Designing an antibody against a Flavobacteriaceae lipocalin-like protein

An aspartate on one strand of the target, a lipocalin-like domain-containing protein from Flavobacteriaceae, draws lysines from both chains of the starting antibody Fv. Every structure and binding effect described here is computed, and none is measured.

Target sequence: MSIFLFSCESEEDDSGIIDSNDNNTSTSWADNYWKKSGEEVYIDLTSETPKFCSNGNPVPGTYSSLRWENTNIAFFTLFNAGDEVEFRIQKNGNSLILAPWDAAAQQTHNPSTYSLSNEFPCDGGGGSTTDNGEIAFYTRKDNGCSSISITVGSITQYLQYYYPDGISDCTQGEVFSLPVGNHSFTAKCNSTTWSGNFQITSGGCLIFDLQ

Starting heavy and light chains: VH: EVKLEESGGGLVQPGGSMKLSCAASGFGDDNQPMDWVRQSPEKGLEWVAEIKPKSNFYAIHYAESVKGRFTVSRDDSKSSVYLQMNSLRAEDTGIYYCSGGNFKYWGQGTLVTVSA VL: QVVLTQSPGIMSASPGEKVTITCSASSSVSSIYWFQQKPGTSPKLWIYSTSILASGVPARFRGSGSGTSYSLTISRMEAEDAATYYCQQNDGKPRTFGGGTKLEIK

Co-folded model of the target and the binder:
Amino acid sequence: MSIFLFSCESEEDDSGIIDSNDNNTSTSWADNYWKKSGEEVYIDLTSETPKFCSNGNPVPGTYSSLRWENTNIAFFTLFNAGDEVEFRIQKNGNSLILAPWDAAAQQTHNPSTYSLSNEFPCDGGGGSTTDNGEIAFYTRKDNGCSSISITVGSITQYLQYYYPDGISDCTQGEVFSLPVGNHSFTAKCNSTTWSGNFQITSGGCLIFDLQ
Amino acid sequence: EVKLEESGGGLVQPGGSMKLSCAASGFGDDNQPMDWVRQSPEKGLEWVAEIKPKSNFYAIHYAESVKGRFTVSRDDSKSSVYLQMNSLRAEDTGIYYCSGGNFKYWGQGTLVTVSA
Amino acid sequence: QVVLTQSPGIMSASPGEKVTITCSASSSVSSIYWFQQKPGTSPKLWIYSTSILASGVPARFRGSGSGTSYSLTISRMEAEDAATYYCQQNDGKPRTFGGGTKLEIK
């Protein structure tokens, strides 16, 4: 039996509420790959835990299983780089709305529409050299340590200079060349730590100010 | 140069609502954590809320005293951060600051007075 | 949540005196930020990561400490240093501030 999520009020019926017909089968609609409108971002809901793919690369972190509130709405959590973010998934006709969820406020933040996808192009960093981009980490001032250790994946590099006037390209700062997609970092200076996530675009140069 | 400019404060009755705005400029990109901090004579400086940038999936956190009543949000296309305040109480009275870059930058503040 | 207790709440110092303001945490933190605030203005980041002076802060200021015990020291008080100083931890959530120390010039 097909599983279909029914939509909440105000949803347009052009989704063709086709079906049938079995109360137990209504979540199978989600068991697909989905692509974010206008971006190379995908979510795989075919497995017990969701996975994001961004620009050909898996988004790292610990994903929880889906928690279904009803046949149209599910939640999952991504723990990444020291932050926990809950996401809400909602059926919207033949599409899916996905957004970070603010549980305290009971509302979504920056929702996006995803459409069905025949593919989940998440081969990881196995692409060509044109599938890489750069990030340059820097700080504008002396942070009181001899160097700031910056770790991305399994690679640690050391930022030993500061740039009071900023930087404008990836010929300065502490530069990582990374596969296109989402990455995380940690950085340390004495007892101070920074962490976060960033997106690499093909041939791009992301300038990242460690605050 | 970085500038933060709060607006939307004023006088409101208990139980009322108010929305504060913070216009940010000079950051280069919108990859900065943003915070709301308030100040009163009775409690001094009190952290209210944070919202992380898109690169951190817009993670949101609140002080316990405001959970369920206040909502922080950001609109990167307008370089702006907002604080929606509902069910306001007398103890919410204070100057509300927008702060960015892990408290490196502060606006001038906007006064919120909750009084009958 | 981590409670920060500043001491003293108010103090006066003559020009040239050494000033020490303390910030005690209810549980261990990785670092402390310090803010200076003068009447009618917003707080300014003064010291970050326990010991690093923010841009434009005079070298007579020093931050130190670890674990639960932190301090801000002025080696030689100047009239312009009269202000209220706040400590802050932002290791964890909620972020918390100390109650402030009002420093007056005598």

Numbering runs sequentially along each chain. The aspartate is target Asp83, and its partners are heavy Lys52 and light Lys93. Heavy Phe57 rests on a hydrophobic patch of target Val59, Leu78, Val85 and Phe87, while heavy framework residues meet target Asp102, Ala104, Ala105 and His109. Each mutant is made from, and compared with, the best design so far, called the incumbent.

1. Heavy Lys104 to Arg, in CDR-H3, comes with light Ser31 to Tyr, in CDR-L1. Neither old residue keeps hold of the target. The mutant comes out ahead in the prediction and becomes the incumbent. Heavy Arg104 forms a salt bridge with target Asp142, hydrogen-bonds to the Gly144 backbone and lies along Gly144 and Cys145. Light Tyr31 rests against and hydrogen-bonds to target Tyr162. These new loop contacts probably outweigh the heavy Lys52 salt bridge lost as the pose shifts, though neither replacement can be credited alone.

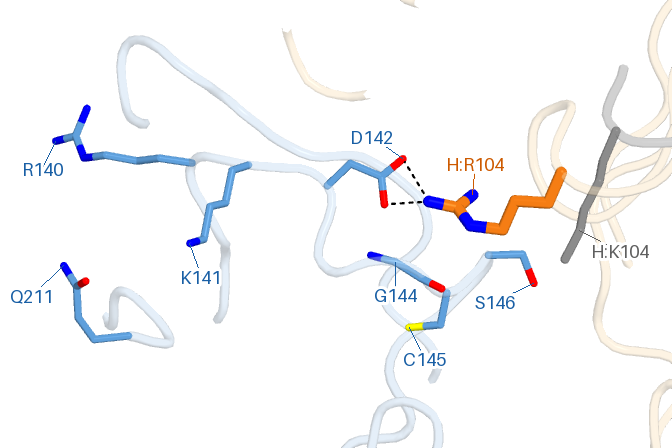
Heavy Lys104 to Arg near target Asp142, Gly144 and Cys145, with the old side chain gray, the new one orange and target residues blue. These views use one predicted model apiece and draw its polar contacts as dashes; some don't hold up in repeat predictions, and the text doesn't count them.

2. Heavy Asp29 to Tyr changes a CDR-H1 residue with no lasting target contact. Computed binding goes down, and the incumbent stays. The mutant cannot be placed reliably on the target, so contacts offer no explanation.

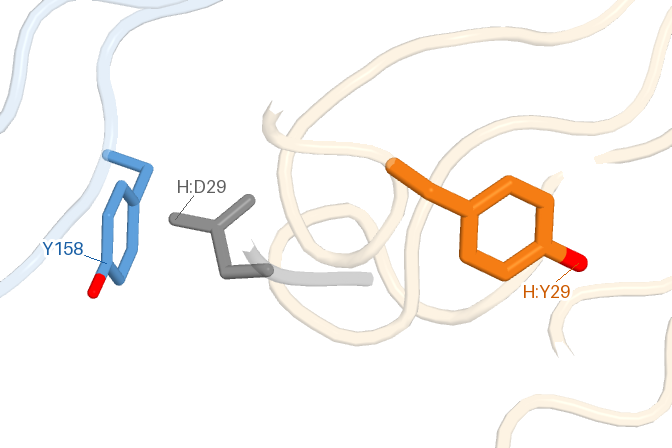
Heavy Asp29 to Tyr near target Tyr158, overlaid on the earlier design's pose.

3. Heavy Asn56 to Asp alters a CDR-H2 residue lying against target Gln160, and heavy Arg104 to Tyr removes the partner of target Asp142, Gly144 and Cys145. The pair is a predicted loss and is dropped. Again the pose is uncertain. Tyrosine cannot form the salt bridge, and an added negative charge may sit badly near target Asp83, but both reasons are conjecture.

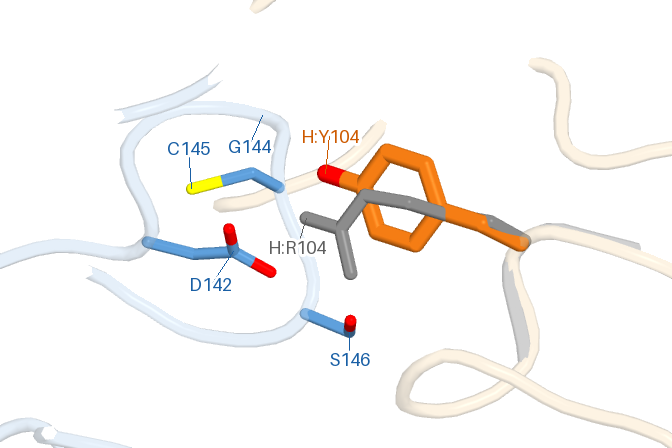
Heavy Arg104 to Tyr near target Asp142, Gly144 and Cys145, overlaid on the earlier design's pose.

4. Heavy Asn31, which grazes target Tyr158 and Gln160, becomes Tyr, and heavy Asn56, against target Gln160, becomes Gln. This mutant scores below the incumbent and is set aside. Neither new side chain settles on the target, so the predicted loss may reflect giving up modest contacts for nothing.

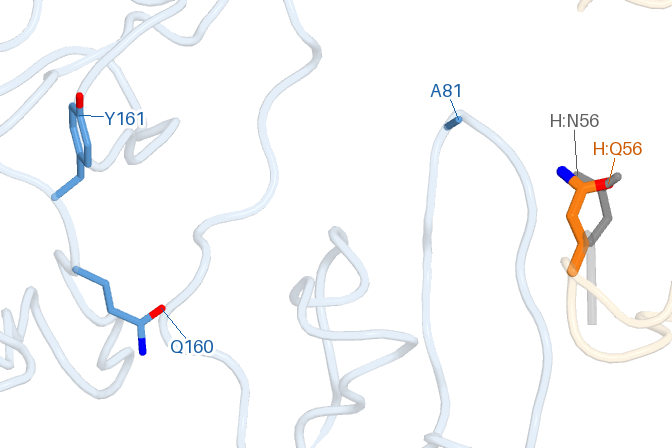
Heavy Asn56 to Gln beside target Ala81, Gln160 and Tyr161.

5. Light Tyr31 to Met replaces the partner of target Tyr162, while light Ser49 to Tyr enlarges a CDR-L2 residue that brushes target Asp142 and Tyr162. The mutant is predicted to bind more weakly and is not kept. Light Met31 meets target Tyr161. Light Tyr49 lies against target Gln160, Tyr161 and Tyr162 and hydrogen-bonds to the backbone of Ser146, Leu159 and Gln160. Losing the tyrosine pairing may matter, but so rich a set of new contacts leaves the result largely unexplained.

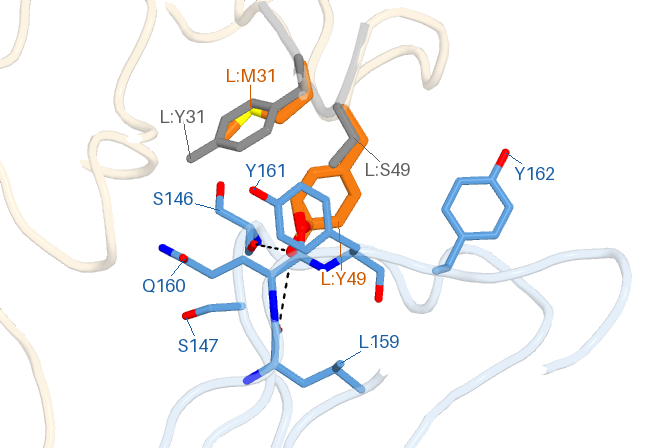
Light Ser49 to Tyr and light Tyr31 to Met near target Ser146 and Leu159 through Tyr162, with the old binder overlaid on the new pose.

6. Heavy Asn56, against target Gln160, becomes Arg, and heavy Phe57, on the hydrophobic patch, becomes Tyr. Computed binding goes up, and both replacements carry forward. Heavy Arg56 forms a salt bridge with target Asp83 and hydrogen-bonds to the side chain and backbone of Asn80, while heavy Tyr57 covers the same patch as before. Heavy Lys52 regains target Asp83, heavy Ser55 hydrogen-bonds to target Gln160, and light Lys93 to the target Gly82 backbone. Arginine's long, positive, hydrogen-donating side chain plausibly suits this acidic spot, although it is not tested alone.

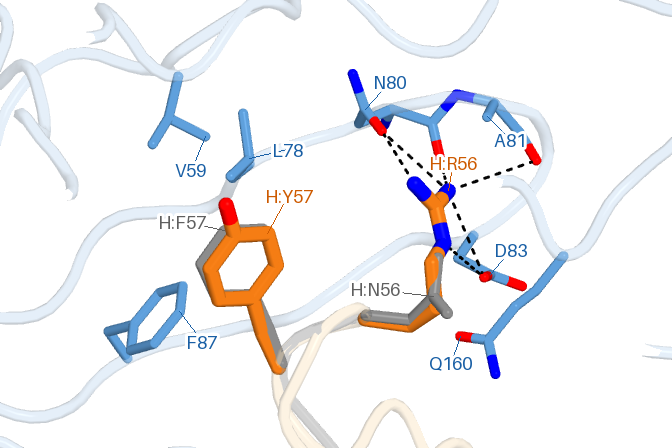
Heavy Phe57 to Tyr and heavy Asn56 to Arg among target Val59, Leu78, Asn80, Asp83, Phe87 and Gln160.

7. Heavy Pro33 to Phe replaces a CDR-H1 residue resting on target Ser146. The prediction is essentially level, so proline stays. The new ring reaches target Gln160 and Tyr161, and heavy Arg56 gains a salt bridge with target Glu174, but light Lys93 loses its backbone hydrogen bond. The changes may roughly cancel.

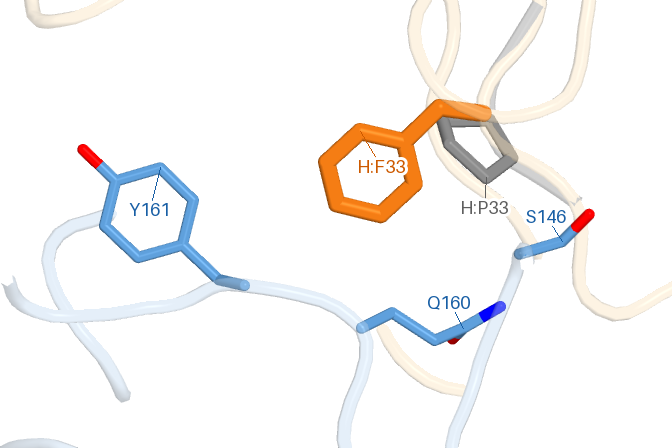
Heavy Pro33 to Phe near target Ser146, Gln160 and Tyr161.

8. Heavy Asn102 to Gln lengthens a CDR-H3 residue skimming target Asp142, Ser146 and Tyr162, and light Gly92 to Asn changes a CDR-L3 residue with no stable contact. The mutant comes out behind in the prediction and is discarded. Heavy Gln102 only brushes target Ser146 and Gln160, light Asn92 finds no partner, and heavy Arg56 again reaches target Glu174. Contacts do not account for the result; perhaps the light loop needs glycine's flexibility.

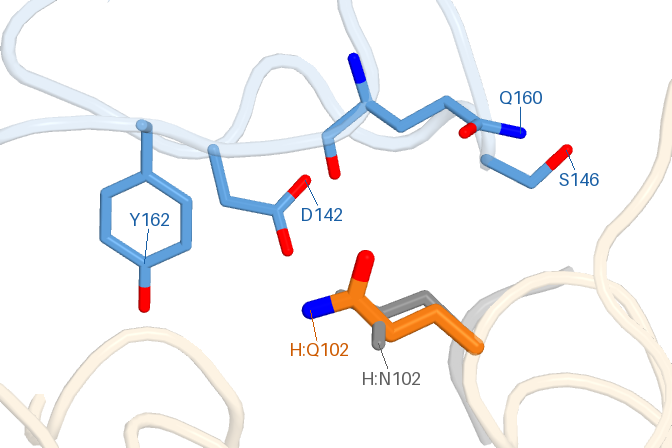
Heavy Asn102 to Gln near target Asp142, Ser146, Gln160 and Tyr162.

9. Heavy Gln32 to Asn shortens a CDR-H1 side chain that hydrogen-bonds to target Ser146. Computed binding hardly moves, and glutamine is retained. Asparagine makes the same bond, suggesting that either amide can reach.

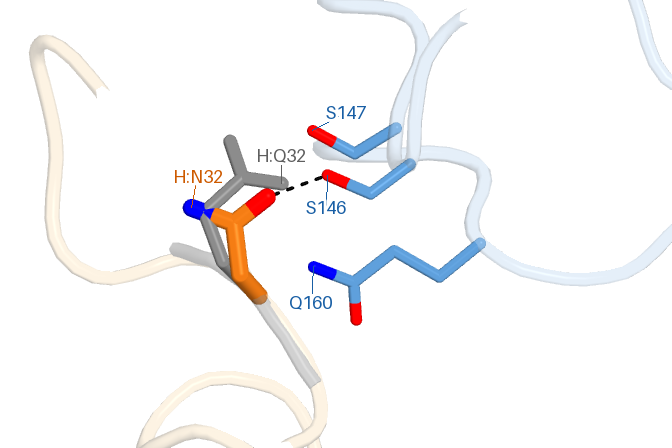
Heavy Gln32 to Asn beside target Ser146, Ser147 and Gln160.

10. Heavy Arg104, which holds target Asp142, Gly144 and Cys145, becomes Leu. Light Lys93, bonded to target Asp83 and the Gly82 backbone, becomes Arg. The result is a large predicted loss, and the incumbent stands. Heavy Leu104 merely grazes target Asp142. Light Arg93 keeps the salt bridge but not the backbone bond, and light Ser30 and Tyr31 leave target Pro164. Losing the heavy arginine's polar contacts is a likely contributor, consistent with mutant 3.

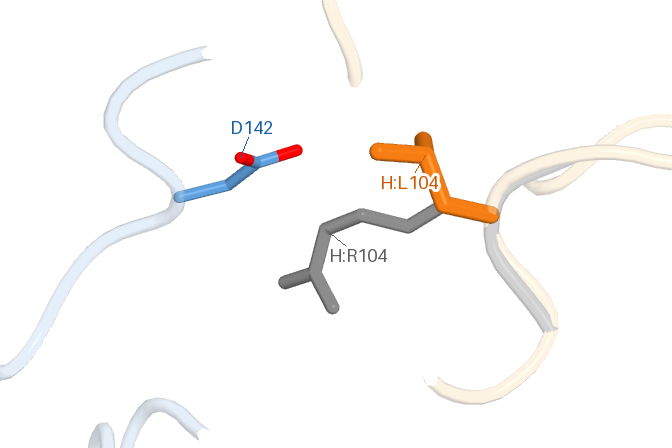
Heavy Arg104 to Leu beside target Asp142, with the old binder overlaid on the new pose.

11. Heavy Pro33, on target Ser146, again becomes Phe, now with heavy Tyr57 to Phe on the hydrophobic patch. The mutant scores about even with the incumbent and is not adopted. Heavy Phe33 meets target Gln160 and Tyr161, and heavy Phe57 keeps the patch. Since mutant 7 is also level, the tyrosine hydroxyl seems dispensable, which points to heavy Arg56 as the source of mutant 6's predicted gain.

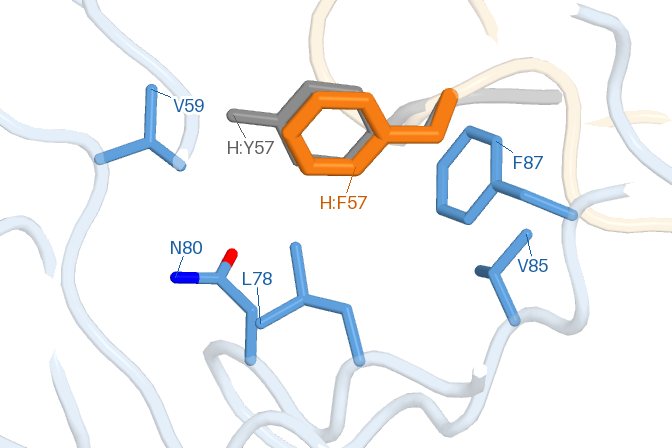
Heavy Tyr57 to Phe among target Val59, Leu78, Asn80, Val85 and Phe87.

12. Heavy Lys54 to Glu reverses a CDR-H2 charge that pairs with target Glu39 but sits near target Lys36. The mutant is predicted to bind more tightly and takes over as incumbent. Heavy Glu54 pairs with target Lys36 and now has Glu39 as its like-charged neighbour, while heavy Ser55 settles against target Tyr158. The strand-borne lysine may be a steadier partner than the loop-borne glutamate, though the contacts alone do not establish this.

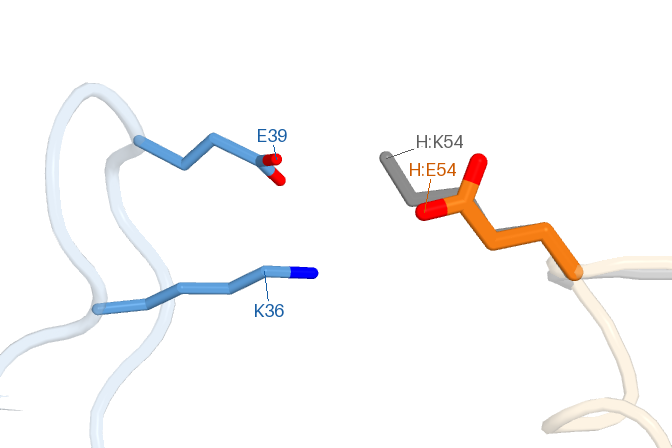
Heavy Lys54 to Glu beside target Lys36 and Glu39.

13. Heavy Asp29, now just reaching target Tyr158, becomes Phe, and heavy Tyr57, on the hydrophobic patch, becomes Phe too. Computed binding goes down sharply, so neither is kept. Heavy Phe29 finds no lasting partner, whereas heavy Phe57 holds the patch and adds target Phe52. Given mutants 2 and 11, the aromatic at heavy position 29 is the likelier cause, perhaps by disturbing its loop.

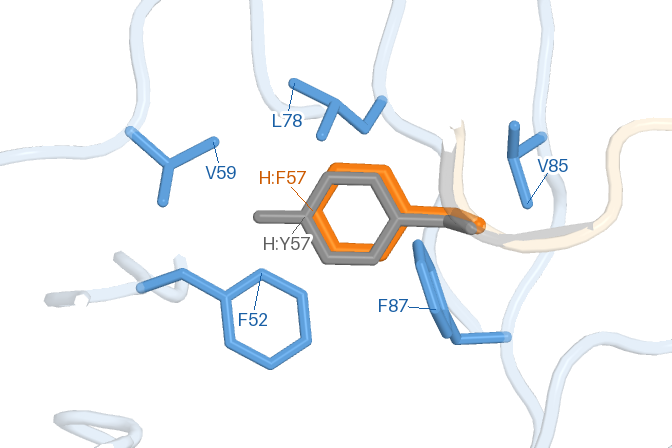
Heavy Tyr57 to Phe among target Phe52, Val59, Leu78, Val85 and Phe87.

14. Heavy Arg56 to Ser shortens the partner of target Asn80, Asp83, Gln160 and Tyr161, and light Tyr33 to Val replaces a CDR-L1 residue hydrogen-bonded to target Asp142. The mutant comes out far behind in the prediction and is dropped. Heavy Ser56 only skims target Val85, light Val33 loses touch, and heavy Arg104 lets go of target Asp142 and Cys145. Weakening the hold on both aspartates together probably explains the size of the drop.

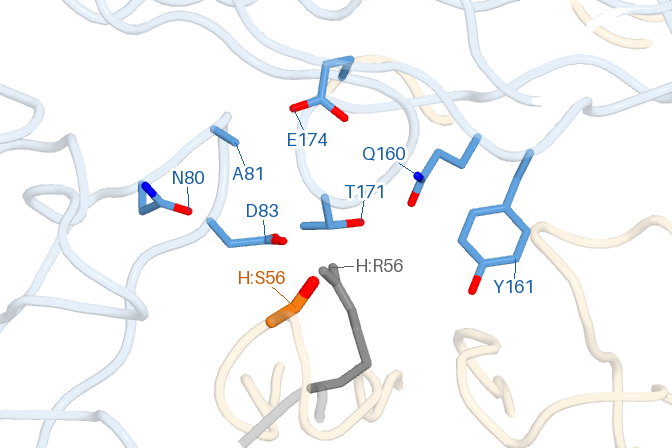
Heavy Arg56 to Ser near target Asn80, Asp83, Gln160 and Tyr161.

15. Heavy Tyr57 to Phe, on the hydrophobic patch, is combined with heavy Asn102 to Gln, where asparagine now rests against target Ser146. This is a predicted gain, and both replacements are kept. Heavy Phe57 extends to target Phe52, while heavy Gln102 lightly touches target Asp142, Ser146 and Tyr162. Some packing elsewhere is lost, including heavy Ile60 against target Asp102. Fuller coverage of the patch may help, but mutant 13 has that too, and both replacements appear in earlier mutants that do not advance, so the cause remains unclear.

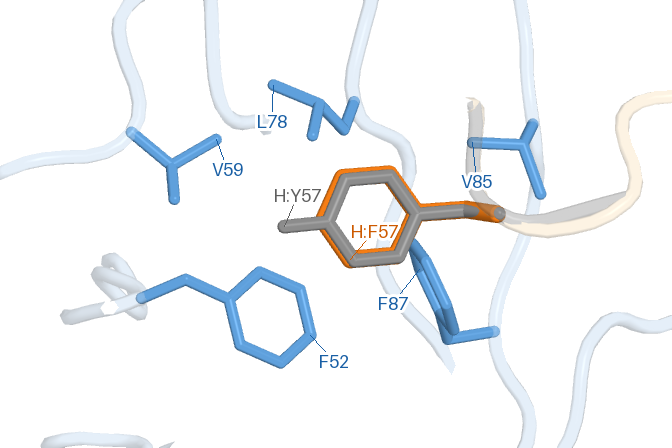
Heavy Tyr57 to Phe beside target Phe52, Val59, Leu78, Val85 and Phe87.

Mutant 15 is the best design overall, scoring far above the start with a confidently modelled interface. It carries heavy Glu54, Arg56, Gln102 and Arg104 and light Tyr31, with heavy position 57 back at Phe.

Final heavy and light chains: VH: EVKLEESGGGLVQPGGSMKLSCAASGFGDDNQPMDWVRQSPEKGLEWVAEIKPESRFYAIHYAESVKGRFTVSRDDSKSSVYLQMNSLRAEDTGIYYCSGGQFRYWGQGTLVTVSA VL: QVVLTQSPGIMSASPGEKVTITCSASSSVSYIYWFQQKPGTSPKLWIYSTSILASGVPARFRGSGSGTSYSLTISRMEAEDAATYYCQQNDGKPRTFGGGTKLEIK

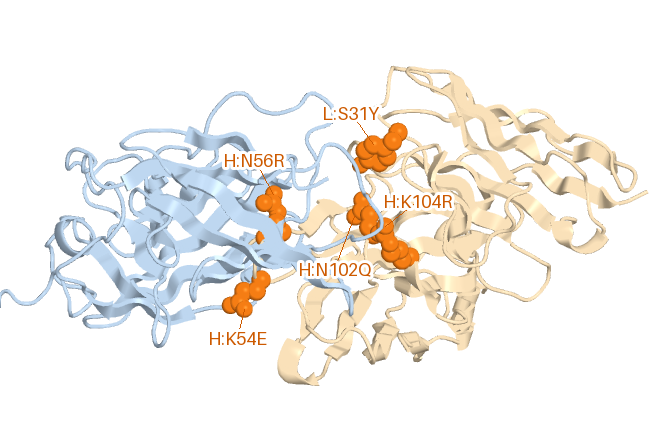
The final complex, with the target pale blue, the binder pale orange and side chains that differ from the start as orange spheres.

The predictions favor positive, hydrogen-donating side chains at the target's two acidic anchors. Target Asp83 takes heavy Lys52, heavy Arg56 and light Lys93, while target Asp142 takes heavy Arg104, supported by light Tyr33. They also favor an aromatic ring at heavy position 57 on the hydrophobic patch, tyrosine at light position 31 against target Tyr162, and glutamate at heavy position 54 facing target Lys36. Either amide serves at heavy position 32, and the heavy framework keeps its seat around target Asp102 to His109.

The predictions argue against aromatics at heavy position 29 and against giving up either arginine, although those arginines are only ever removed alongside another replacement. Extra bulk near target Gln160 and Tyr161, as at heavy position 33 or light position 49, adds contacts without a predicted gain in the mutants tried.